Engineer: The target is the DUF2442 domain-containing protein from Desulfovibrionaceae.

Target sequence: MPRYHLRFLKGPNYTLRLAQEATVEAPSFAEALAPFTNWPITEAYDHATATAWNPGTCMYYQEMWEAALLPDEDGDDTATESKA

Starting minibinder sequence: MSEVERELRELRRQLRRFRLFVERMLNSAGVRPVRVTAEAEVEEDGVAFIITVTAPNGRWVVEKEGRLRRGSDKKVEVMEEILNRLIAEAKRLQ

A model of the two together, with the target as the first chain:
């Protein structure tokens, strides 16, 4: 099962600060983000990250979720699943 | 010099997220997939940044530069102008 590190970022003038984070297991970026937001999702070209920006965000204040697919190079050695 | 270094660091922090917003806005305008990168550097009178949008197969590249005077509070306005120009040109090229 893929794992994703999710970060909720917000702030003025693209100076965003971490306000919430989580690590979840899900089959896709969309399913990973669904419990947290219904904002439109943009997946990066390389499929390693995705973002979901508040559609009401103006240029002076932004809110967004950022999701990163976690690497699994050593298999399921995931003693830190519950926490970073 | 430390004031300029602080301004550059703040600009780079802002650009890390602004480039993602550019990618999102291009996707919304039907321009995808693209790669968006941003670079910033010190100039004599302030800082400058370049946003680069690259088509997935290299068919076209668009670059726009924004310049900010030292201590400027116009960063978001300059970014918005650059975003609008990037979107217009990328749509013309695809």

Analyst: All structures and binding effects here are computational predictions, not experimental measurements.

Engineer: What does Arg24→His do, in the binder's first helix?

Analyst: It is predicted to be deleterious. Arg24 rests against the target's Trp53, whereas the histidine design cannot be reliably placed on the target. The shorter side chain may cover that ring less well. The starting design remains the parent sequence.

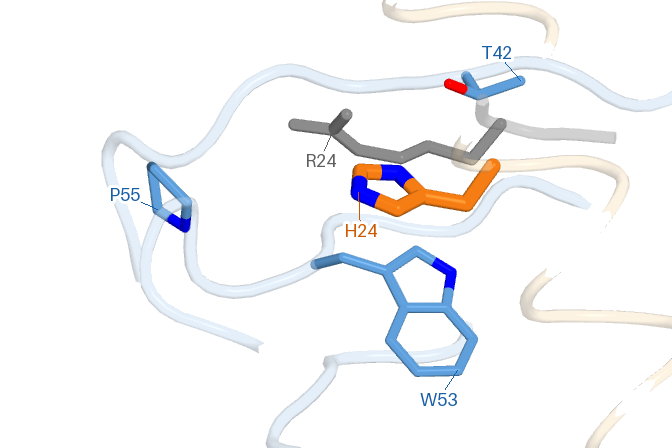
Arg24→His near target Thr42, Trp53 and Pro55, with the old side chain gray, the new one orange and target residues blue. Each close-up shows one of several predicted models, with close polar atoms joined by dashes; the text counts only contacts that most of the models share.

Engineer: What if Arg24→His comes with Gln14→Leu and Arg17→Tyr, on the same helix?

Analyst: The modelled interface improves, and this becomes the parent sequence. Leu14 keeps glutamine's contact with target Tyr14 but gives up Thr15 and a hydrogen bond to the Asn13 backbone. Tyr17 retains target Leu9 and Leu16 and adds Met64, while His24 lies against Trp53. An aromatic ring plausibly suits the leucine and methionine patch better than arginine, though this design cannot assign credit to one mutation.

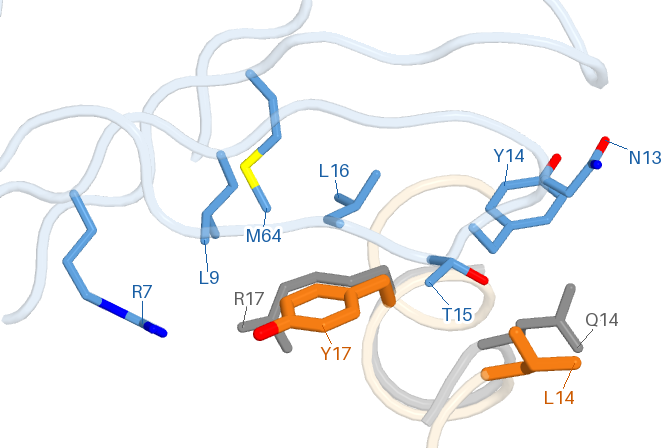
Arg17→Tyr and Gln14→Leu, with target Leu9, Asn13, Tyr14, Thr15, Leu16 and Met64.

Engineer: How about Tyr17→Leu and Leu20→Arg in the first helix, with Leu83→Phe in the second?

Analyst: That is expected to be a much weaker binder. In the parent sequence, Tyr17 covers the hydrophobic patch, Leu20 meets target Thr51, and Leu83 has no consistent partner on the target. The new design has no dependable bound arrangement, so the lost ring and added charge are only possible causes.

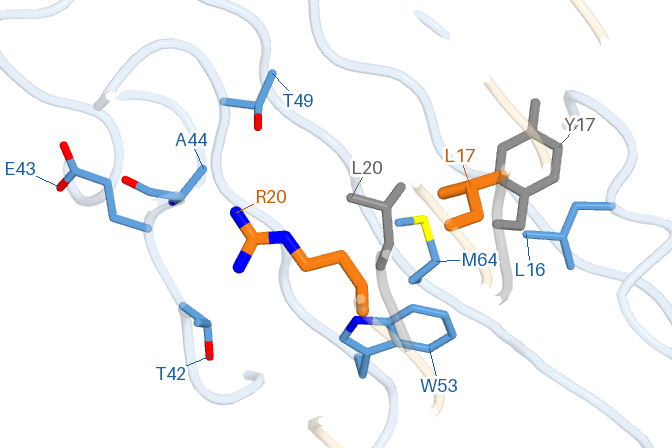
Tyr17→Leu and Leu20→Arg, with target residues including Leu16, Thr42, Trp53 and Met64.

Engineer: And Pro56→Leu, in a binder loop?

Analyst: The modelled interaction gets weaker. Pro56 sits against target Tyr45, which leucine fails to engage steadily. Binder Pro33 also leaves Tyr45, and binder Asn27 leaves target Thr42. Proline's rigid ring may both fit the aromatic surface and hold the loop in shape.

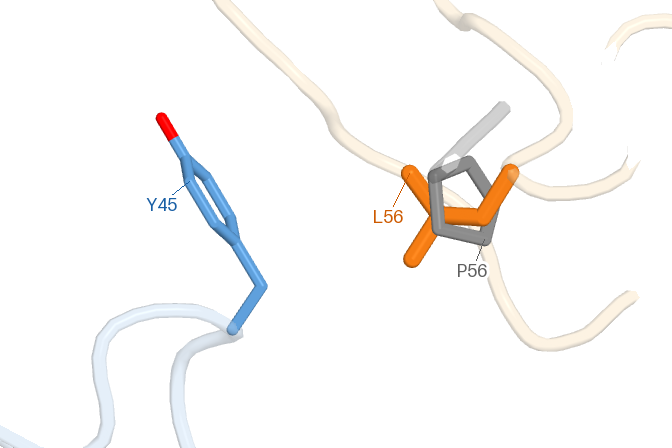
Pro56→Leu beside target Tyr45.

Engineer: What happens with Arg13→His, in the first helix?

Analyst: It is predicted to be damaging. Arg13 only grazes target Thr15 and Leu16, while histidine forms a hydrogen bond to the Leu16 backbone. That looks like a gain, so the contacts do not explain the outcome.

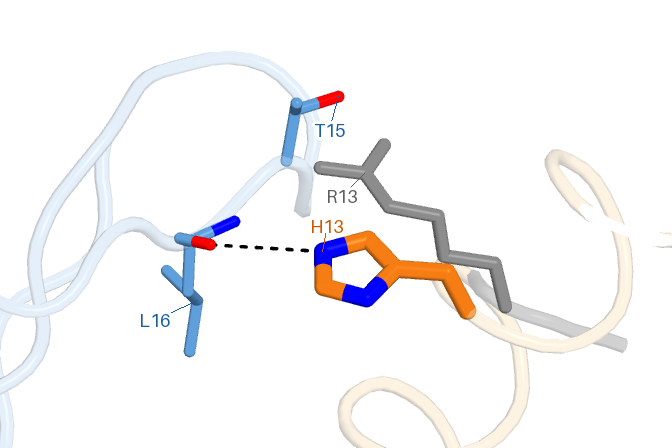
Arg13→His beside target Thr15 and Leu16.

Engineer: What does Leu83→Phe do by itself?

Analyst: The modelled interface deteriorates. Phenylalanine reaches from the second helix to target Met59, where leucine made no lasting contact. Its bulk might disturb the binder's own packing, but the contacts show no clear cause.

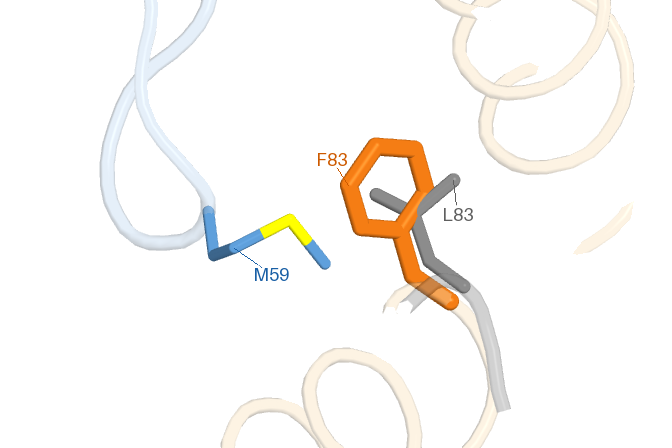
Leu83→Phe beside target Met59.

Engineer: How does the binder fare with Leu14→Tyr, His24→Phe and Pro56→Ile together?

Analyst: The combination is predicted to be severely deleterious. The original residues touch target Tyr14, Trp53 and Tyr45, respectively, and with the replacements no convincing complex emerges. Losing Pro56 may contribute, as the leucine design suggests, but the larger rings on the helix could also fit poorly.

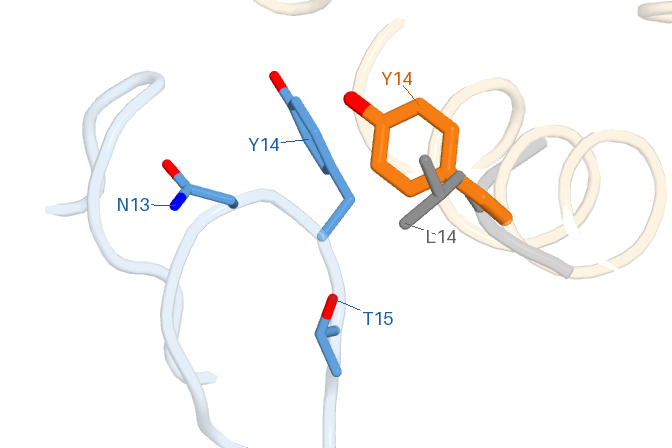
Binder Leu14→Tyr, with the variant laid onto the earlier design's pose, near target Asn13, Tyr14 and Thr15.

Engineer: What about Arg13→Tyr, Phe18→Tyr and Phe21→Tyr along the first helix?

Analyst: This design is expected to be a weaker binder. Tyr13 only skims the target. Tyr18 and Tyr21 keep the phenylalanines' partners: target Tyr14 for both, plus Trp53 and Thr57 for position 21. Binder Tyr17 and Lys75 gain hydrogen bonds to target Arg7 and Thr15, respectively, while binder Asn27 loses target Thr42. Burying the new hydroxyls may be costly, though the mutations' effects cannot be separated.

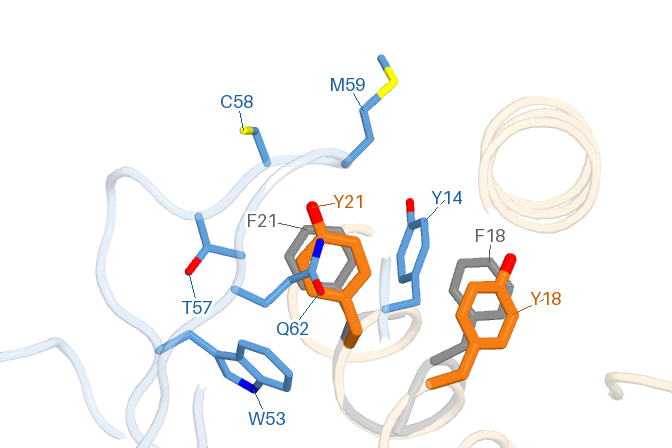
Phe21→Tyr and Phe18→Tyr, with target residues including Tyr14, Trp53, Thr57 and Met59.

Engineer: And Leu20→Trp, on that same helix?

Analyst: The modelled interaction gets much weaker. Leucine fits against target Thr51, but with tryptophan the binder's placement becomes uncertain. There is probably too little room for so large a ring system.

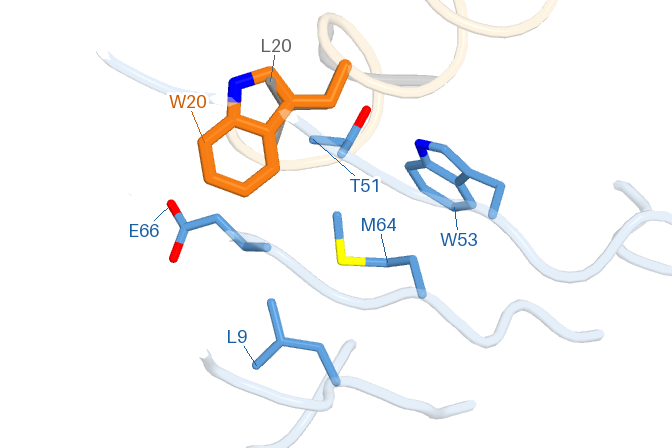
Leu20→Trp among target Leu9, Thr51, Trp53, Met64 and Glu66.

Engineer: What follows from His24→Ile?

Analyst: It is predicted to be highly damaging. His24 lies against target Trp53, and the isoleucine design finds no well-defined position. Hydrophobicity alone seems insufficient here. A branched aliphatic group may be a poor substitute for a flat, polar one.

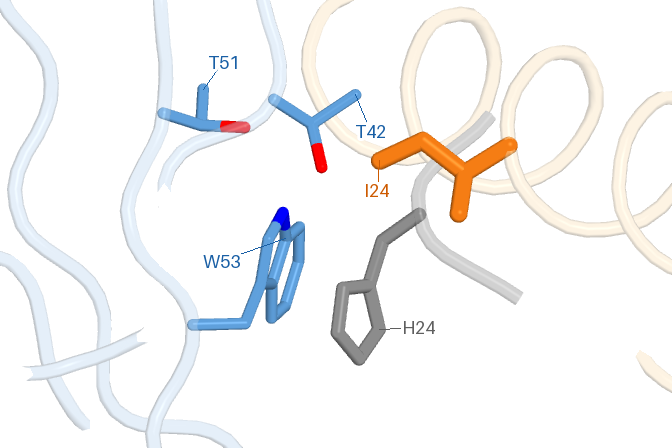
His24→Ile near target Thr42, Thr51 and Trp53.

Engineer: Suppose Leu20→Asn and His24→Leu are combined with Pro33→Asp, in a binder loop?

Analyst: The modelled interface deteriorates sharply. The old side chains meet target Thr51, Trp53 and Tyr45, respectively, and the new complex is too uncertain to interpret. Leu24 may share isoleucine's drawback, but the other mutations also replace nonpolar packing surfaces with polar groups.

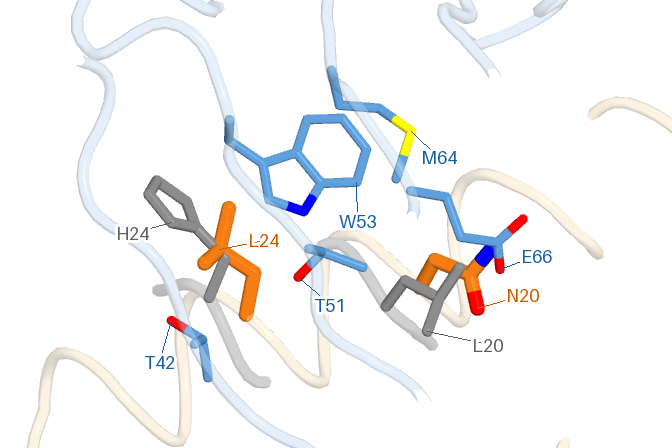
His24→Leu and Leu20→Asn, with target Thr42, Thr51, Trp53, Met64 and Glu66.

Engineer: What does Val34→Glu do, in the binder's first strand?

Analyst: It is predicted to be strongly advantageous, and this design becomes the parent sequence. Valine hardly reaches target Tyr45, whereas the longer glutamate lies against it as binder Pro33 loses that contact. Binder Arg32 gains hydrogen bonds to the backbone of target Glu43 and Ala44, and His24 picks up target Pro40. The benefit may come from reseating this whole region, since no salt bridge from Glu34 to the target appears.

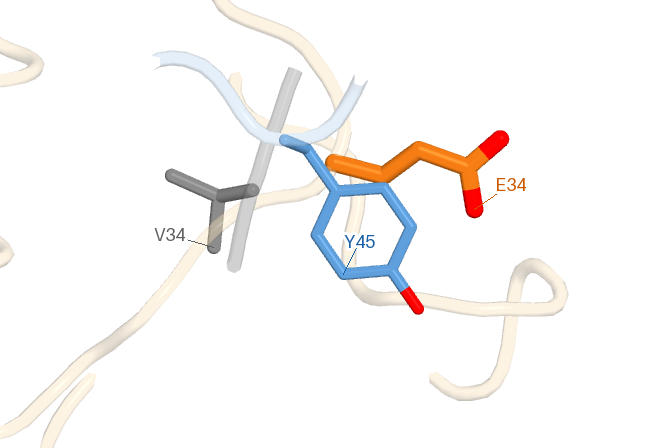
Val34→Glu beside target Tyr45, with the old binder laid onto the new pose.

Engineer: And Arg32→Gly, in the adjoining loop?

Analyst: A far weaker binder is expected. Glycine loses arginine's backbone hydrogen bonds and its contact with target Tyr45. Binder Pro56 also leaves Tyr45, and Glu77 leaves target Tyr60. A new salt bridge from binder Arg16 to target Glu66 does not compensate. Arg32 appears to anchor a loop that glycine may loosen.

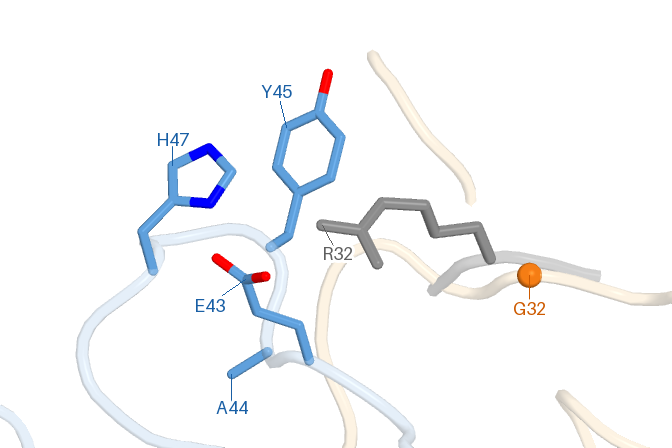
Arg32→Gly near target Glu43, Ala44, Tyr45 and His47.

Engineer: Back in the first helix, what about Phe21→Thr?

Analyst: That is predicted to be very deleterious. Phenylalanine spans target Tyr14 and Trp53, while threonine reaches only Tyr14. The binder shifts, pulling His24 away from target Pro40 and Thr42, and Asn27 away from Thr42. Fresh contacts form, including a salt bridge from binder Arg19 to target Glu66, but they apparently cannot replace a ring bridging the target's aromatic residues.

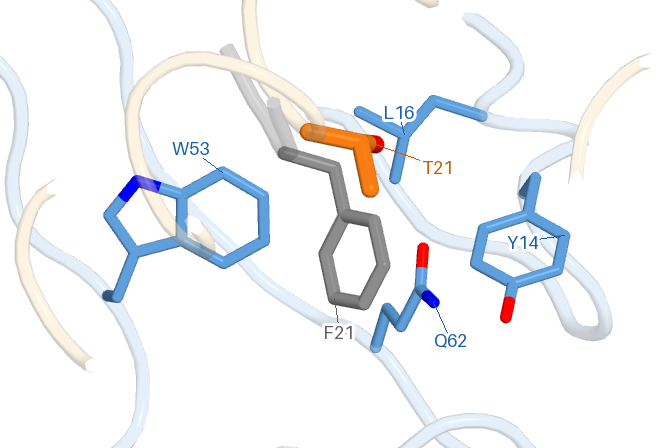
Phe21→Thr near target Tyr14, Leu16, Trp53 and Gln62, with the old binder laid onto the new pose.

Engineer: What happens with Leu14→Gln, which returns that binder position to its starting residue?

Analyst: The modelled interaction gets stronger, and the mutation joins the parent sequence. Glutamine touches target Tyr14 as leucine does, and its amide also hydrogen-bonds to the Asn13 backbone. This suggests that the earlier combination containing Gln14→Leu advanced despite that mutation, although the surrounding sequence now differs.

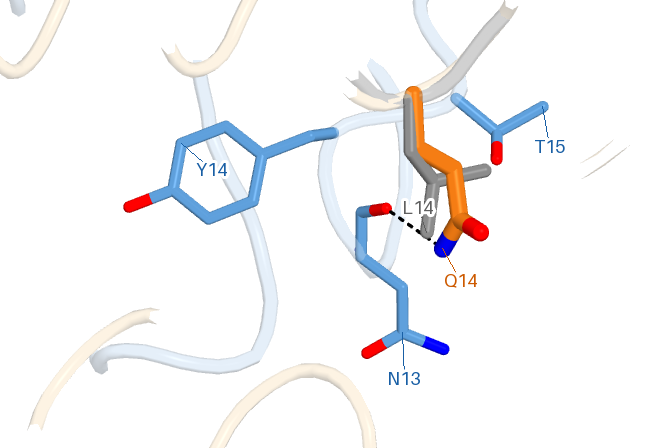
Leu14→Gln beside target Asn13, Tyr14 and Thr15.

Engineer: How does His24→Asn compare?

Analyst: It is predicted to be damaging, so histidine stays. Asparagine keeps the hydrogen bond to target Thr42 and the contact with Trp53, but loses Pro40. Binder Glu77 also stops packing against target Tyr60. The amide seems to reproduce histidine's polar role without supplying as much surface as its ring.

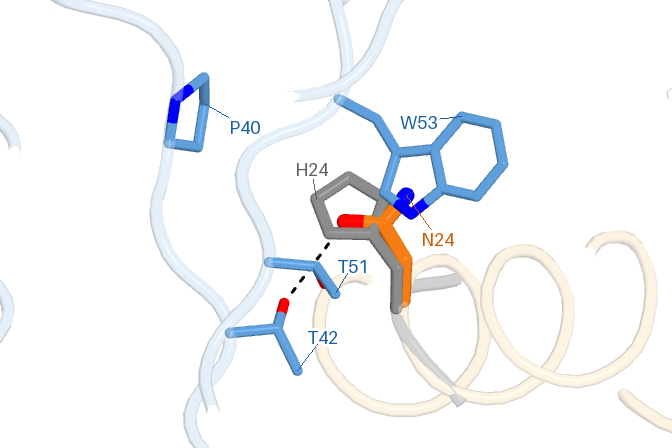
His24→Asn among target Pro40, Thr42, Thr51 and Trp53.

Engineer: Which design is best overall?

Analyst: The one carrying Arg17→Tyr, Arg24→His and Val34→Glu, with glutamine back at position 14. It is expected to be a much stronger binder than the start, and its interface is predicted with confidence.

Final sequence: MSEVERELRELRRQLRYFRLFVEHMLNSAGVRPERVTAEAEVEEDGVAFIITVTAPNGRWVVEKEGRLRRGSDKKVEVMEEILNRLIAEAKRLQ

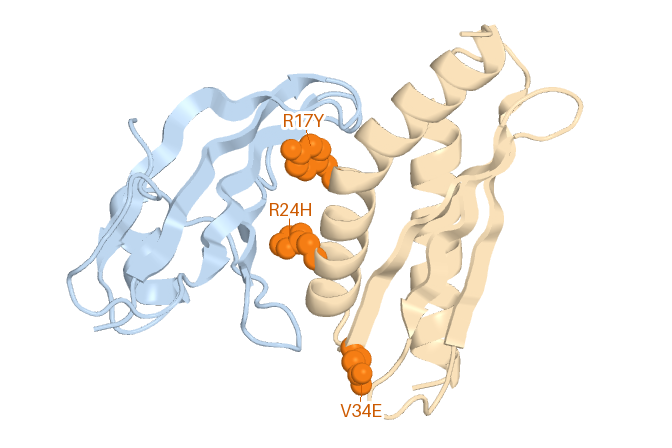
The whole final complex, with the target pale blue, the binder pale orange and side chains that differ from the start as orange spheres.

Engineer: So what does this target want from a binder?

Analyst: The predictions favor a first helix that presents aromatic rings: Tyr17 on target Leu9 and Leu16, Phe18 on target Tyr14, and Phe21 across target Tyr14 and Trp53. Flanking these, they favor side chains that both pack and hydrogen-bond, with Gln14 reaching the target's Asn13 backbone and His24 meeting its Pro40, Thr42 and Trp53. Histidine's value depends on context, since it is unfavorable when placed alone in the starting design.

Around target Tyr45, the preferred binder residues are Glu34, a rigid Pro56, and Arg32 in the nearby loop. In the second helix, Val76, Glu77, Met79 and Glu80 together cover target Tyr14, Met59 and Tyr60, though no design varies them.

The predictions argue against shrinking binder position 21, or placing tryptophan at 20, isoleucine or asparagine at 24, glycine at 32 or leucine at 56. They also disfavor histidine at 13 and phenylalanine at 83, even though each adds contact with the target.